Mutations in a nanobody against a Bacteroidota phosphoesterase

The target is a phosphoesterase from Bacteroidota.

Target sequence: MSTKIALISDSHSYIDHKTLQYLESVDEIWHAGDIGALQVMEQLPVEKRVRAVFGNIDDEACRARYPEWDAFEVEGIKVLMTHIGGKPPRYAKGVWSRIKAEMPQVFICGHSHICKVEFDQKLNCLYMNPGAIGQQGFHQMRTMLLFELSDGKIKNLQVVELGRRGR

Starting nanobody, numbered like the target by simple position along the chain: EVQLVESGGGLVQPGGSLRLSCAASGSIDGILAHAWYRQAPGKGRELVAGIEVTGSIDYADSVKGRFTISRDNAKNTLYLQMNSLRPEDTAVYYCAFLVLDIRLGRLIVYWGQGTLVTVSS

Structure prediction before any mutation:
């Protein structure tokens, strides 16, 4: 079986038509936090499975709807998602310990607005940060990740460039 | 089984240029990086240039400003443009695809057969 995933983050109340077109083509949408206005989530295709965590700019309404950490399994792959993760080898406070305890095969975060995919050999864990889809921050290019999970493998992993910030 | 095949090597004078190509014979899932390595006689294999799945590019200090790595995803081909060649660039050049097997938690490197570049007058 195969599950197509779009991984987005740091919308900061902004989601454009181009992004939404990519989301129509996948089975699940994962949002790694800093959603902003909840209307962003209301614009997502209604028939898709949505997994999200809240980020540091999200208000109490968002925090009541989404968890800080989400641990789940898709296609036999264990995934752990949170917003503030840091990056290998210097993870944010508490992240290293949580990964060691949960032993996910994929760890996902956002916050930095920097798209990064790296395998951490010490944790035996694929680190993913999709960058930001929104207009706020210091990133030059808005990005997201598309990939498939099938039979315990990651397939067709690509970075989608959504346009320069502010354009 | 996927094979990587390099081409474009040869003999060139100092200051000259060559363009290396590396074609994959099929699709590979889980690629995290594409790279060019080289091995000079009597030395170990060293990284020349790499391009990560995110598009991030890195060069060895010895080739910065002279070499350019690029890829064509539609043709499944990796390139290395080598300008201002020097005798110390003489080596067998290998393309490499770094592939993650997420189930096993392993990085696997697929290597090409190598193409010889000789820079001499």
């Amino acid at each position: 079986m195969s599950t197509k995933i779009a991984l987005i983050s740091d919308s900061h109340s902004y989601i454009d038509h181009k992004t939404l077109q990519y989301l129509e083509s996948v089975d699940e949408i994962w949002h790694a936090g800093d959603i902003g206005a909840l209307q962003v989530m209301e614009q997502l295709p209604v028939e898709k499975r949505v997994r999200a965590v809240f980020g540091n700019i999200d208000d109490e309404a968002c925090r009541a709807r989404y968890p800080e950490w989400d641990a789940f399994e898709v296609e036999g792959i264990k995934v752990l998602m949170t917003h503030i993760g840091g990056k290998p080898p210097r993870y944010a406070k508490g992240v290293w310990s949580r990964i060691k305890a949960e032993m996910p095969q994929v760890f996902i975060c956002g916050h930095s607005h920097i798209c990064k995919v790296e395998f951490d050999q010490k944790l035996n864990c694929l680190y993913m940060n999709p960058g930001a889809i929104g207009q706020q921050g210091f990133h030059q290019m808005r990005t997201m990740l598309l990939f498939e999970l099938s039979d315990g493998k990651i397939k067709n992993l690509q970075v989608v460039e959504l346009g320069r910030r502010g354009r | 089984e996927v094979q990587l095949v390099e081409s474009g090597g040869g003999l060139v004078q100092p200051g000259g240029s060559l363009r290396l190509s590396c074609a994959a014979s099929g699709s590979i899932d889980g690629i995290l990086a594409h790279a060019w390595y080289r091995q000079a006689p009597g030395k170990g294999r060293e990284l020349v240039a790499g391009i990560e799945v995110t598009g991030s590019i890195d060069y060895a200090d010895s080739v910065k400003g002279r070499f350019t790595i690029s890829r064509d995803n539609a043709k499944n081909t990796l390139y290395l443009q080598m300008n201002s060649l020097r005798p110390e660039d003489t080596a067998v050049y290998y393309c490499a695809f770094l592939v993650l097997d997420i189930r096993l938690g392993r990085l696997i490197v697929y290597w090409g057969q190598g193409t010889l570049v000789t820079v001499s007058s």

All the structures here are computed models, and every change in binding was likewise predicted, not measured.

The first variant carried T54L + I102L. In the starting nanobody, T54 in CDR2 lay against the target's C115, K116, V117 and V159, while I102 in CDR3 packed against I77, L126 and K153. The double mutant was a better predicted binder and became the incumbent. L54 now covered the target's V117, L145, L157 and Q158. L102 reached I77, V106, L126 and I154, and its backbone paired with that of G152. Leucine at 102 probably suited this largely greasy patch, but the two mutations were never separated, so neither can claim the gain.

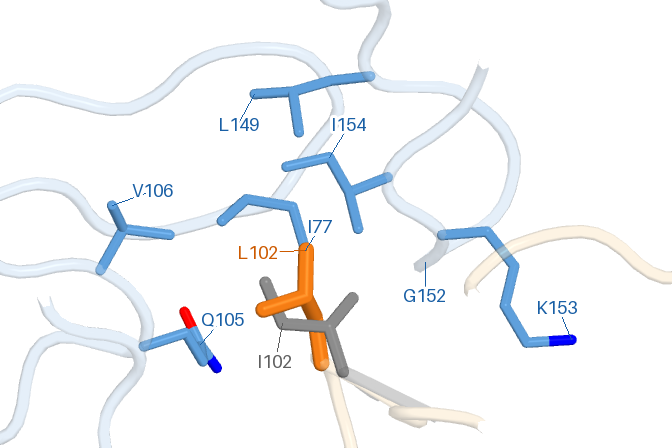
Close-up of I102L, with the old side chain in gray, the new one in orange and the target's I77, Q105, V106, L149, G152, K153 and I154 in blue. In every panel, a dashed line is a polar contact in that particular model; the text follows the consensus of the predictions, so the two can differ.

Next came G105R, also in CDR3. Glycine has no side chain, and G105 only grazed the target's F119 and N124. The variant was predicted to bind more tightly, and it replaced the incumbent. The R105 side chain hydrogen-bonded to the backbone of M103 and P104 and packed on M103 and Q105. It did so despite sitting near K78, which is also positively charged. As the only mutation, it can be credited with the gain, probably because a long polar side chain reached a surface that glycine could not.

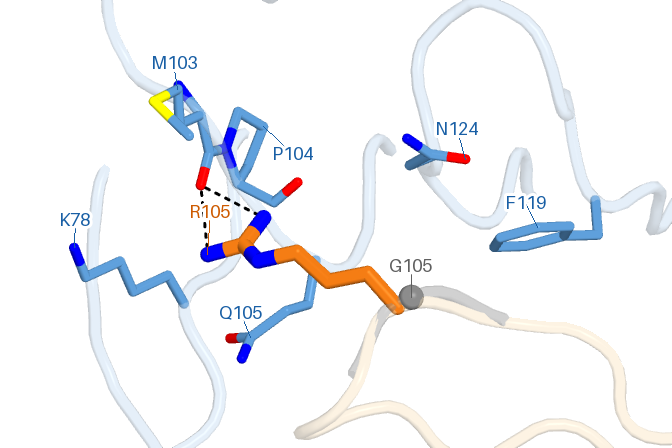
Close-up of G105R beside the target's K78, M103, P104, Q105, F119 and N124.

The variant that followed combined L54T + D58N + L100V + R106K. L54 packed on the target's V117, L145, L157, Q158 and V159, and L100 on F119 and L126. R106 merely skimmed F119, and D58 had no steady contact. The modelled interface improved again, and all four mutations were carried forward. T54 returned to C115, K116, V117 and V159, V100 kept only F119, and positions 58 and 106 were little altered. Elsewhere, the binder's L32 now packed on F119 and L126, and E52 formed a salt bridge with K116. The smaller valine may have left room for L32, though the credit cannot be divided among four changes.

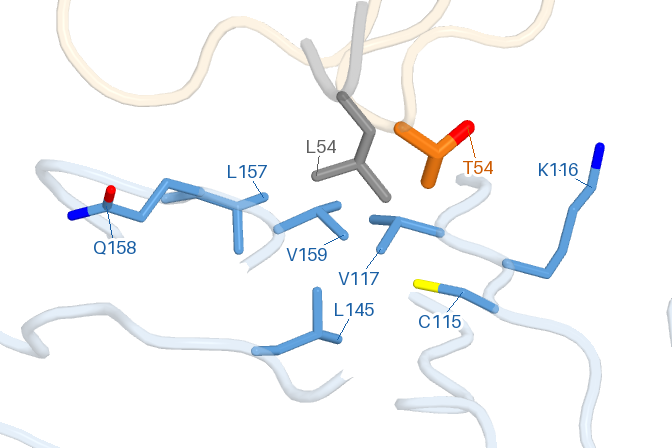
Close-up of L54T with the target's C115, K116, V117, L145, L157, Q158 and V159.

Against this incumbent, a variant carried E52K + V100L + R105G + V109D. It put at risk the E52 salt bridge with K116, the packing of V100 on F119 and the R105 contacts with M103, P104 and Q105; V109 touched nothing on the target. It was a far poorer predicted binder, and the incumbent stood. K52 and D109 made no steady contact, G105 fell back to grazing F119 and N124, and L100 regained L126 while L32 lost F119. Placing a positive lysine near K116 probably hurt, but the share of each mutation is unknown.

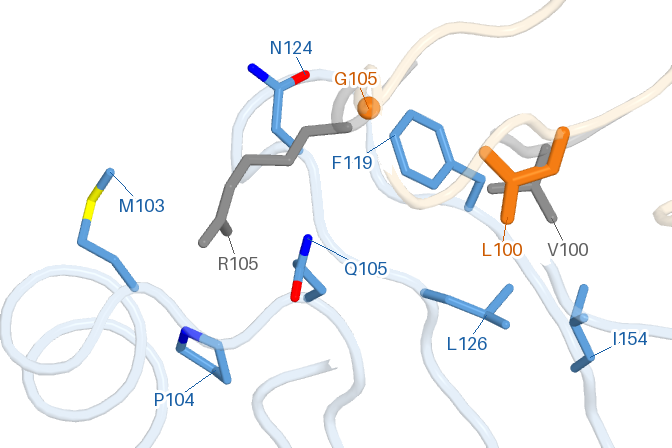
Close-up of R105G and V100L near the target's M103, P104, Q105, F119, N124, L126 and I154.

V53H + L102I came next. V53 packed on the target's V117 and L157. L102 packed on I77, V106, L126 and I154, and its backbone bonded to Q105 and to the backbone of G152. The pair was predicted to bind more weakly and was dropped. The H53 side chain gained a hydrogen bond to the backbone of L157 but lost V117. I102 kept all four packing partners yet lost both backbone bonds. Polar histidine may also have suited greasy V117 less well than valine did.

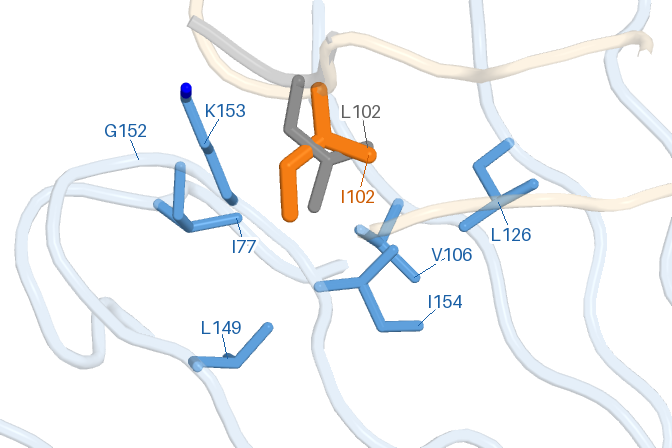
Close-up of L102I with the target's I77, V106, L126, L149, G152, K153 and I154.

Another variant joined E52V + D101E + L102F + R103E. Besides the E52 and L102 contacts already described, it altered D101, which only brushed the target's G152, and R103. The R103 side chain hydrogen-bonded to the backbone of D151, while its backbone paired with G152. The modelled interface deteriorated, and the incumbent was kept. E101 did form a salt bridge with K153, and F102 spread over more residues while keeping its backbone bonds. However, V52 and E103 had only glancing contacts. Putting a negative glutamate near D151 was probably unfavorable, though the four effects remain tangled.

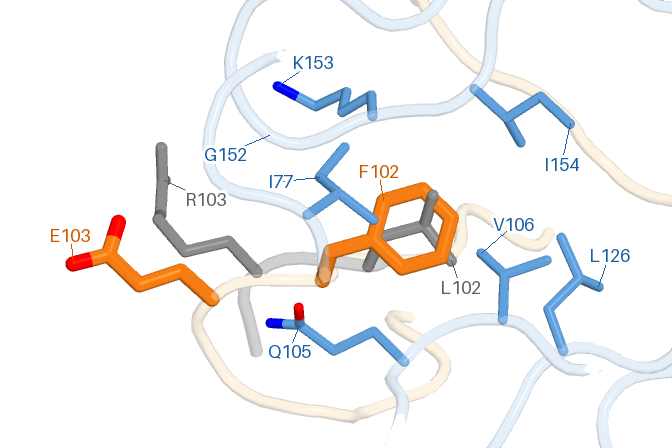
Close-up of L102F and R103E with the target's I77, Q105, V106, L126, G152, K153 and I154.

V53A + R103S + R105Q + L107V trimmed four contact residues at once, including L107, which packed on the target's F119 and Q121. This too was a poorer predicted binder than the incumbent. A53 barely met L157 and V159, S103 lost the bond to D151, and V107 lost Q121. Q105 still bonded through its side chain, now to the backbone of P104 and N124, but no longer touched M103. Shorter side chains probably covered less of the target, although no single loss can be singled out.

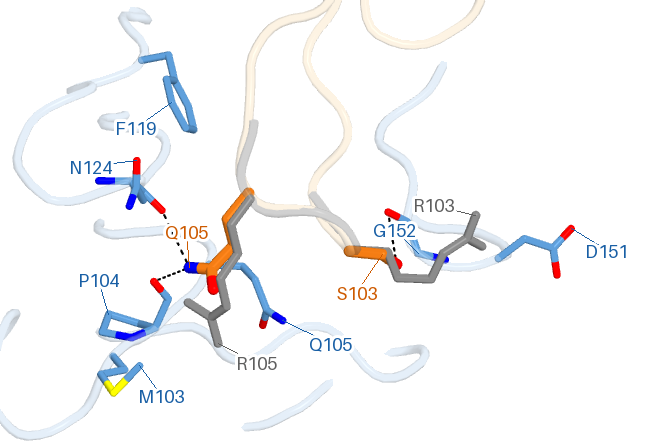
Close-up of R105Q and R103S by the target's M103, P104, Q105, F119, N124, D151 and G152.

D29K + L102A paired a CDR1 change with one in CDR3. D29 packed on the target's K155 and formed a salt bridge with it; L102 held its greasy patch and two backbone bonds. The prediction fell far below the incumbent. K29 was left brushing N156, and A102 kept I77 and I154 and added Q105, but lost V106, L126 and both backbone bonds. Two causes seem likely: lysine faced a like charge at K155, and alanine was too small to fill leucine's place.

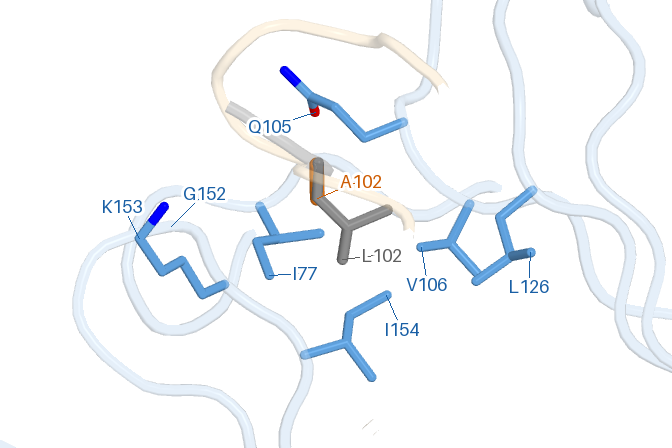
Close-up of L102A with the target's I77, Q105, V106, L126, G152, K153 and I154.

In D29S + G30L + E52K + T54S, the mutations touched both CDR1 and CDR2. The G30 backbone paired with that of the target's I154, and the other three residues had the contacts given above. The variant was predicted to bind more weakly than the incumbent. L30 gained packing on L126, I154 and L157, and the S29 side chain bonded to the backbone of I154. In exchange, both acidic partners of the lysines were gone, and S54 barely reached V159. The lost charge pairing probably outweighed the new greasy contact.

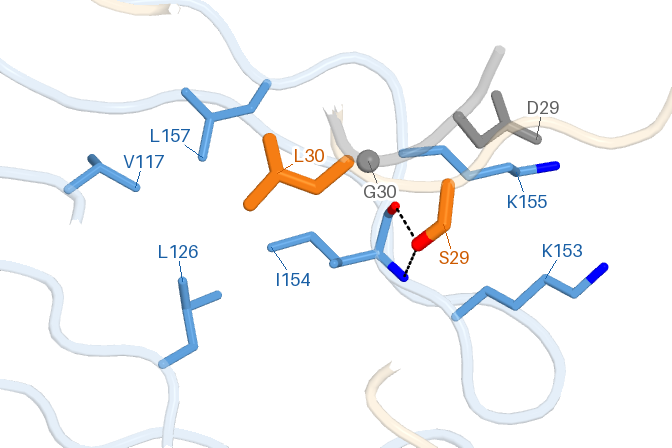
Close-up of G30L and D29S with the target's V117, L126, K153, I154, K155 and L157.

T54K was tried alone, where T54 rested on the target's C115, K116, V117 and V159. The modelled interface deteriorated, and threonine stayed. K54 only skimmed C115 and V159, and the E52 salt bridge with K116 disappeared, as did the backbone bond from L102 to Q105. R105 gained side-chain bonds to the backbone of L123 and N124, evidently without making up the difference. The likely reason is that a second positive charge was unwelcome beside K116.

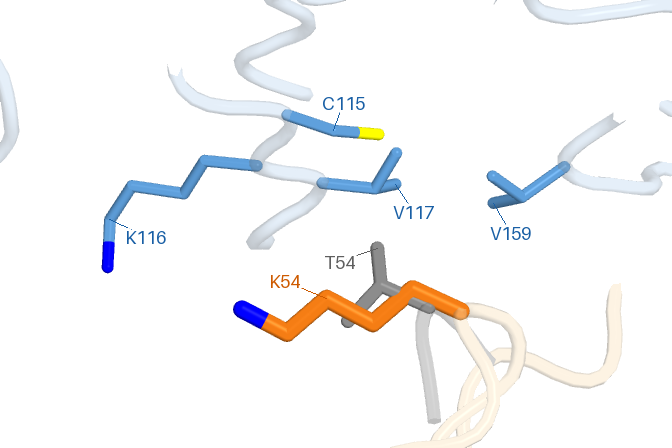
Close-up of T54K with the target's C115, K116, V117 and V159.

D101Y + K106L changed two CDR3 residues with only fleeting contacts, to the target's G152 and F119 respectively. The predicted binding was essentially unchanged, so the incumbent was retained. Y101 now packed on K153, while L106 grazed F119 much as lysine had. The added aromatic contact evidently brought no clear net benefit.

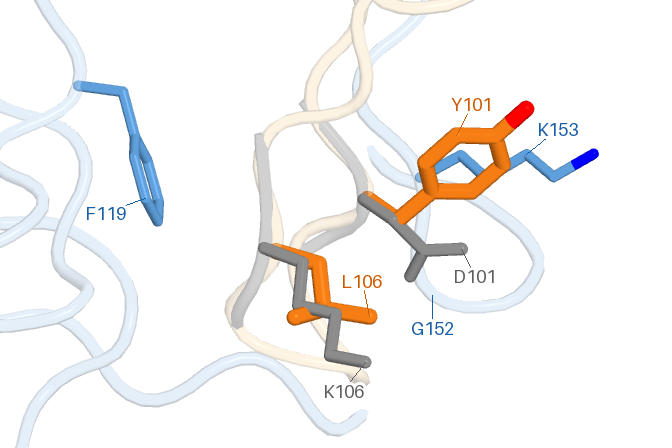
Close-up of D101Y and K106L with the target's F119, G152 and K153.

D29W + R105W placed a tryptophan at each of two charged positions, one paired with the target's K155 and the other bonded to the backbone of M103 and P104. The result was a poorer predicted binder than the incumbent. W29 packed on K153 and K155, and W105 on M103, P104 and Q105, so contact was plentiful. What vanished was the salt bridge and the R105 hydrogen bonds, along with the one from R103 to D151. Aromatic bulk probably could not replace that polar pairing.

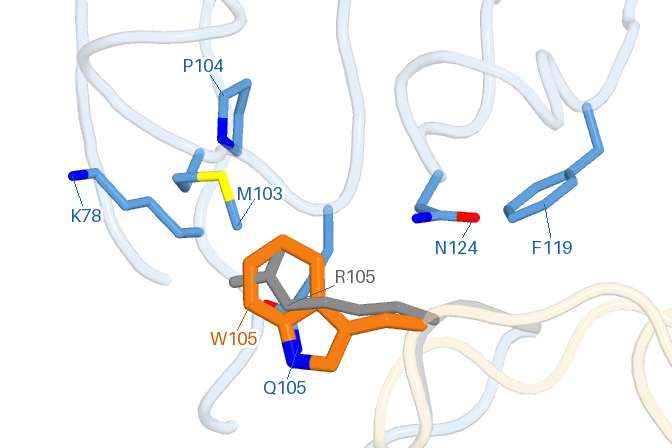
Close-up of R105W with the target's K78, M103, P104, Q105, F119 and N124.

D29N + D101L + L102I + R105T again altered several contact residues together. The variant was predicted to bind more weakly than the incumbent. N29 still packed on the target's K155 but, being uncharged, had no salt bridge. L101 found no steady contact, and I102 lost both backbone bonds and I154. T105 touched Q105 and N124 without reaching M103 or P104, probably because it is much shorter than arginine. The individual contributions cannot be separated.

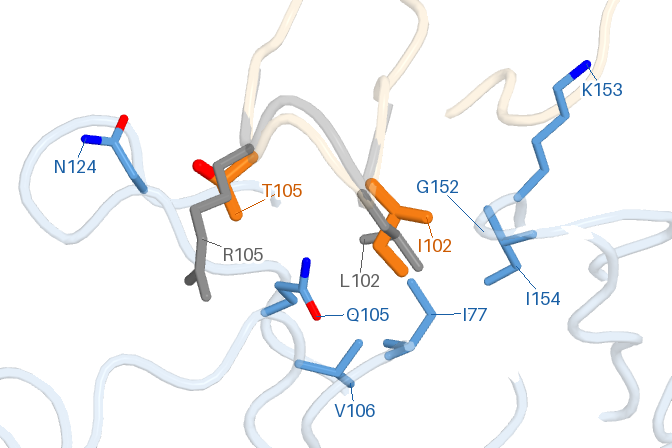
Close-up of L102I and R105T with the target's I77, Q105, V106, N124, G152, K153 and I154.

I57T was made alone, at a CDR2 position with no steady contact with the target. The prediction was about level with the incumbent, which stayed in place. T57 made no contact either, and the only recorded loss was T54's packing on V117. A residue away from the target would be expected to matter little here.

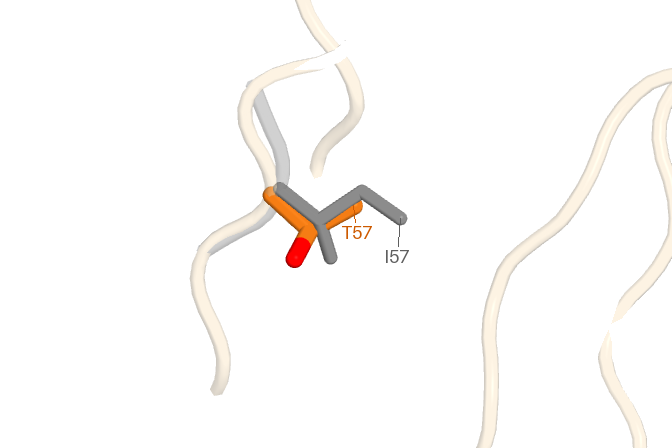
Close-up of I57T, with no target residue close enough to be drawn.

E52P + I57T + V100L + I108Y mixed two contact positions, 52 and 100, with two that did not touch the target. It proved a poorer predicted binder than the incumbent. P52, T57 and Y108 had no steady contact, and L100 added L126 to F119. Meanwhile L32 lost both of those residues, and V53 lost V117. Uncharged proline could not pair with K116, which probably contributed.

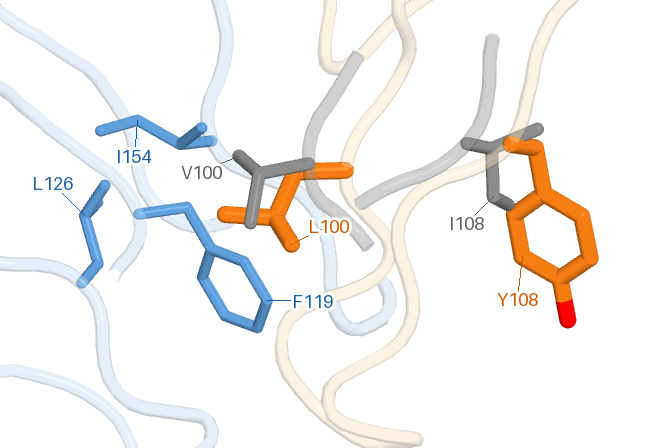
Close-up of V100L and I108Y with the target's F119, L126 and I154.

V100L + L104P combined the familiar change at 100 with one at L104, which had no steady contact with the target. The modelled interface deteriorated badly, and the incumbent held. L100 again gained L126 while L32 lost F119. P104 touched nothing, yet E52 lost its salt bridge and L102 its backbone bond to Q105. These contacts do not fully explain so large a drop.

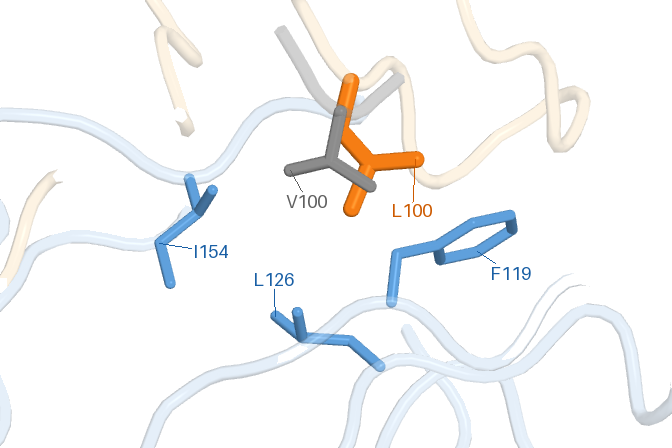
Close-up of V100L with the target's F119, L126 and I154.

The best design overall was therefore the variant that introduced L54T + D58N + L100V + R106K on top of I102L and G105R. It was predicted to bind far better than the starting nanobody, from which it differs by I102L, G105R, D58N, L100V and R106K, with T54 restored.

Final nanobody: EVQLVESGGGLVQPGGSLRLSCAASGSIDGILAHAWYRQAPGKGRELVAGIEVTGSINYADSVKGRFTISRDNAKNTLYLQMNSLRPEDTAVYYCAFLVVDLRLRKLIVYWGQGTLVTVSS

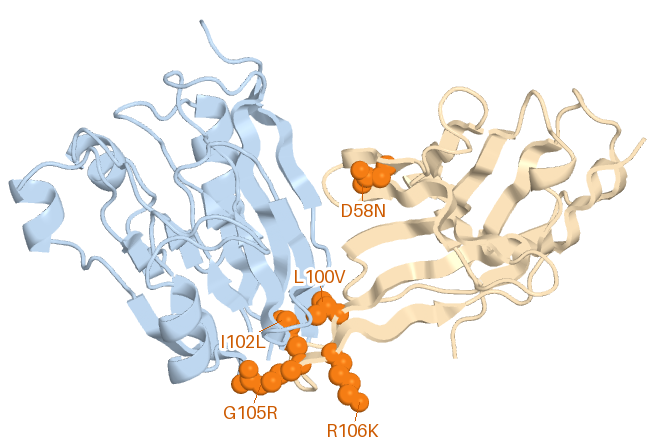
The whole final complex, with the target in pale blue, the binder in pale orange and the side chains that differ from the start as orange spheres.

For this target, the predictions favor a greasy core ringed by well-placed charges. At binder position 102, leucine fits the patch formed by I77, V106, L126 and I154; isoleucine, phenylalanine and alanine all appeared in weaker variants, though always with other mutations. Position 105 wants a long side chain that can bond to the backbone of M103 and P104. Arginine gained there on its own, while glycine, glutamine, tryptophan and threonine all came in weaker combinations.

Acidic residues suit positions 29 and 52, facing K155 and K116, and every replacement tried there accompanied a loss. Threonine is the safest choice at 54: lysine alone was worse, serine came in a weaker combination, and leucine featured in an early gain but was later replaced. Valine at 53 and arginine at 103 also look worth keeping, as does valine at 100, where leucine returned only in weaker variants, but none of these was tested alone. Positions 57, 101 and 106 seem more tolerant. Above all, the predictions advise against adding positive charge beside K116 or K155, and against trading polar bonds for bulk alone.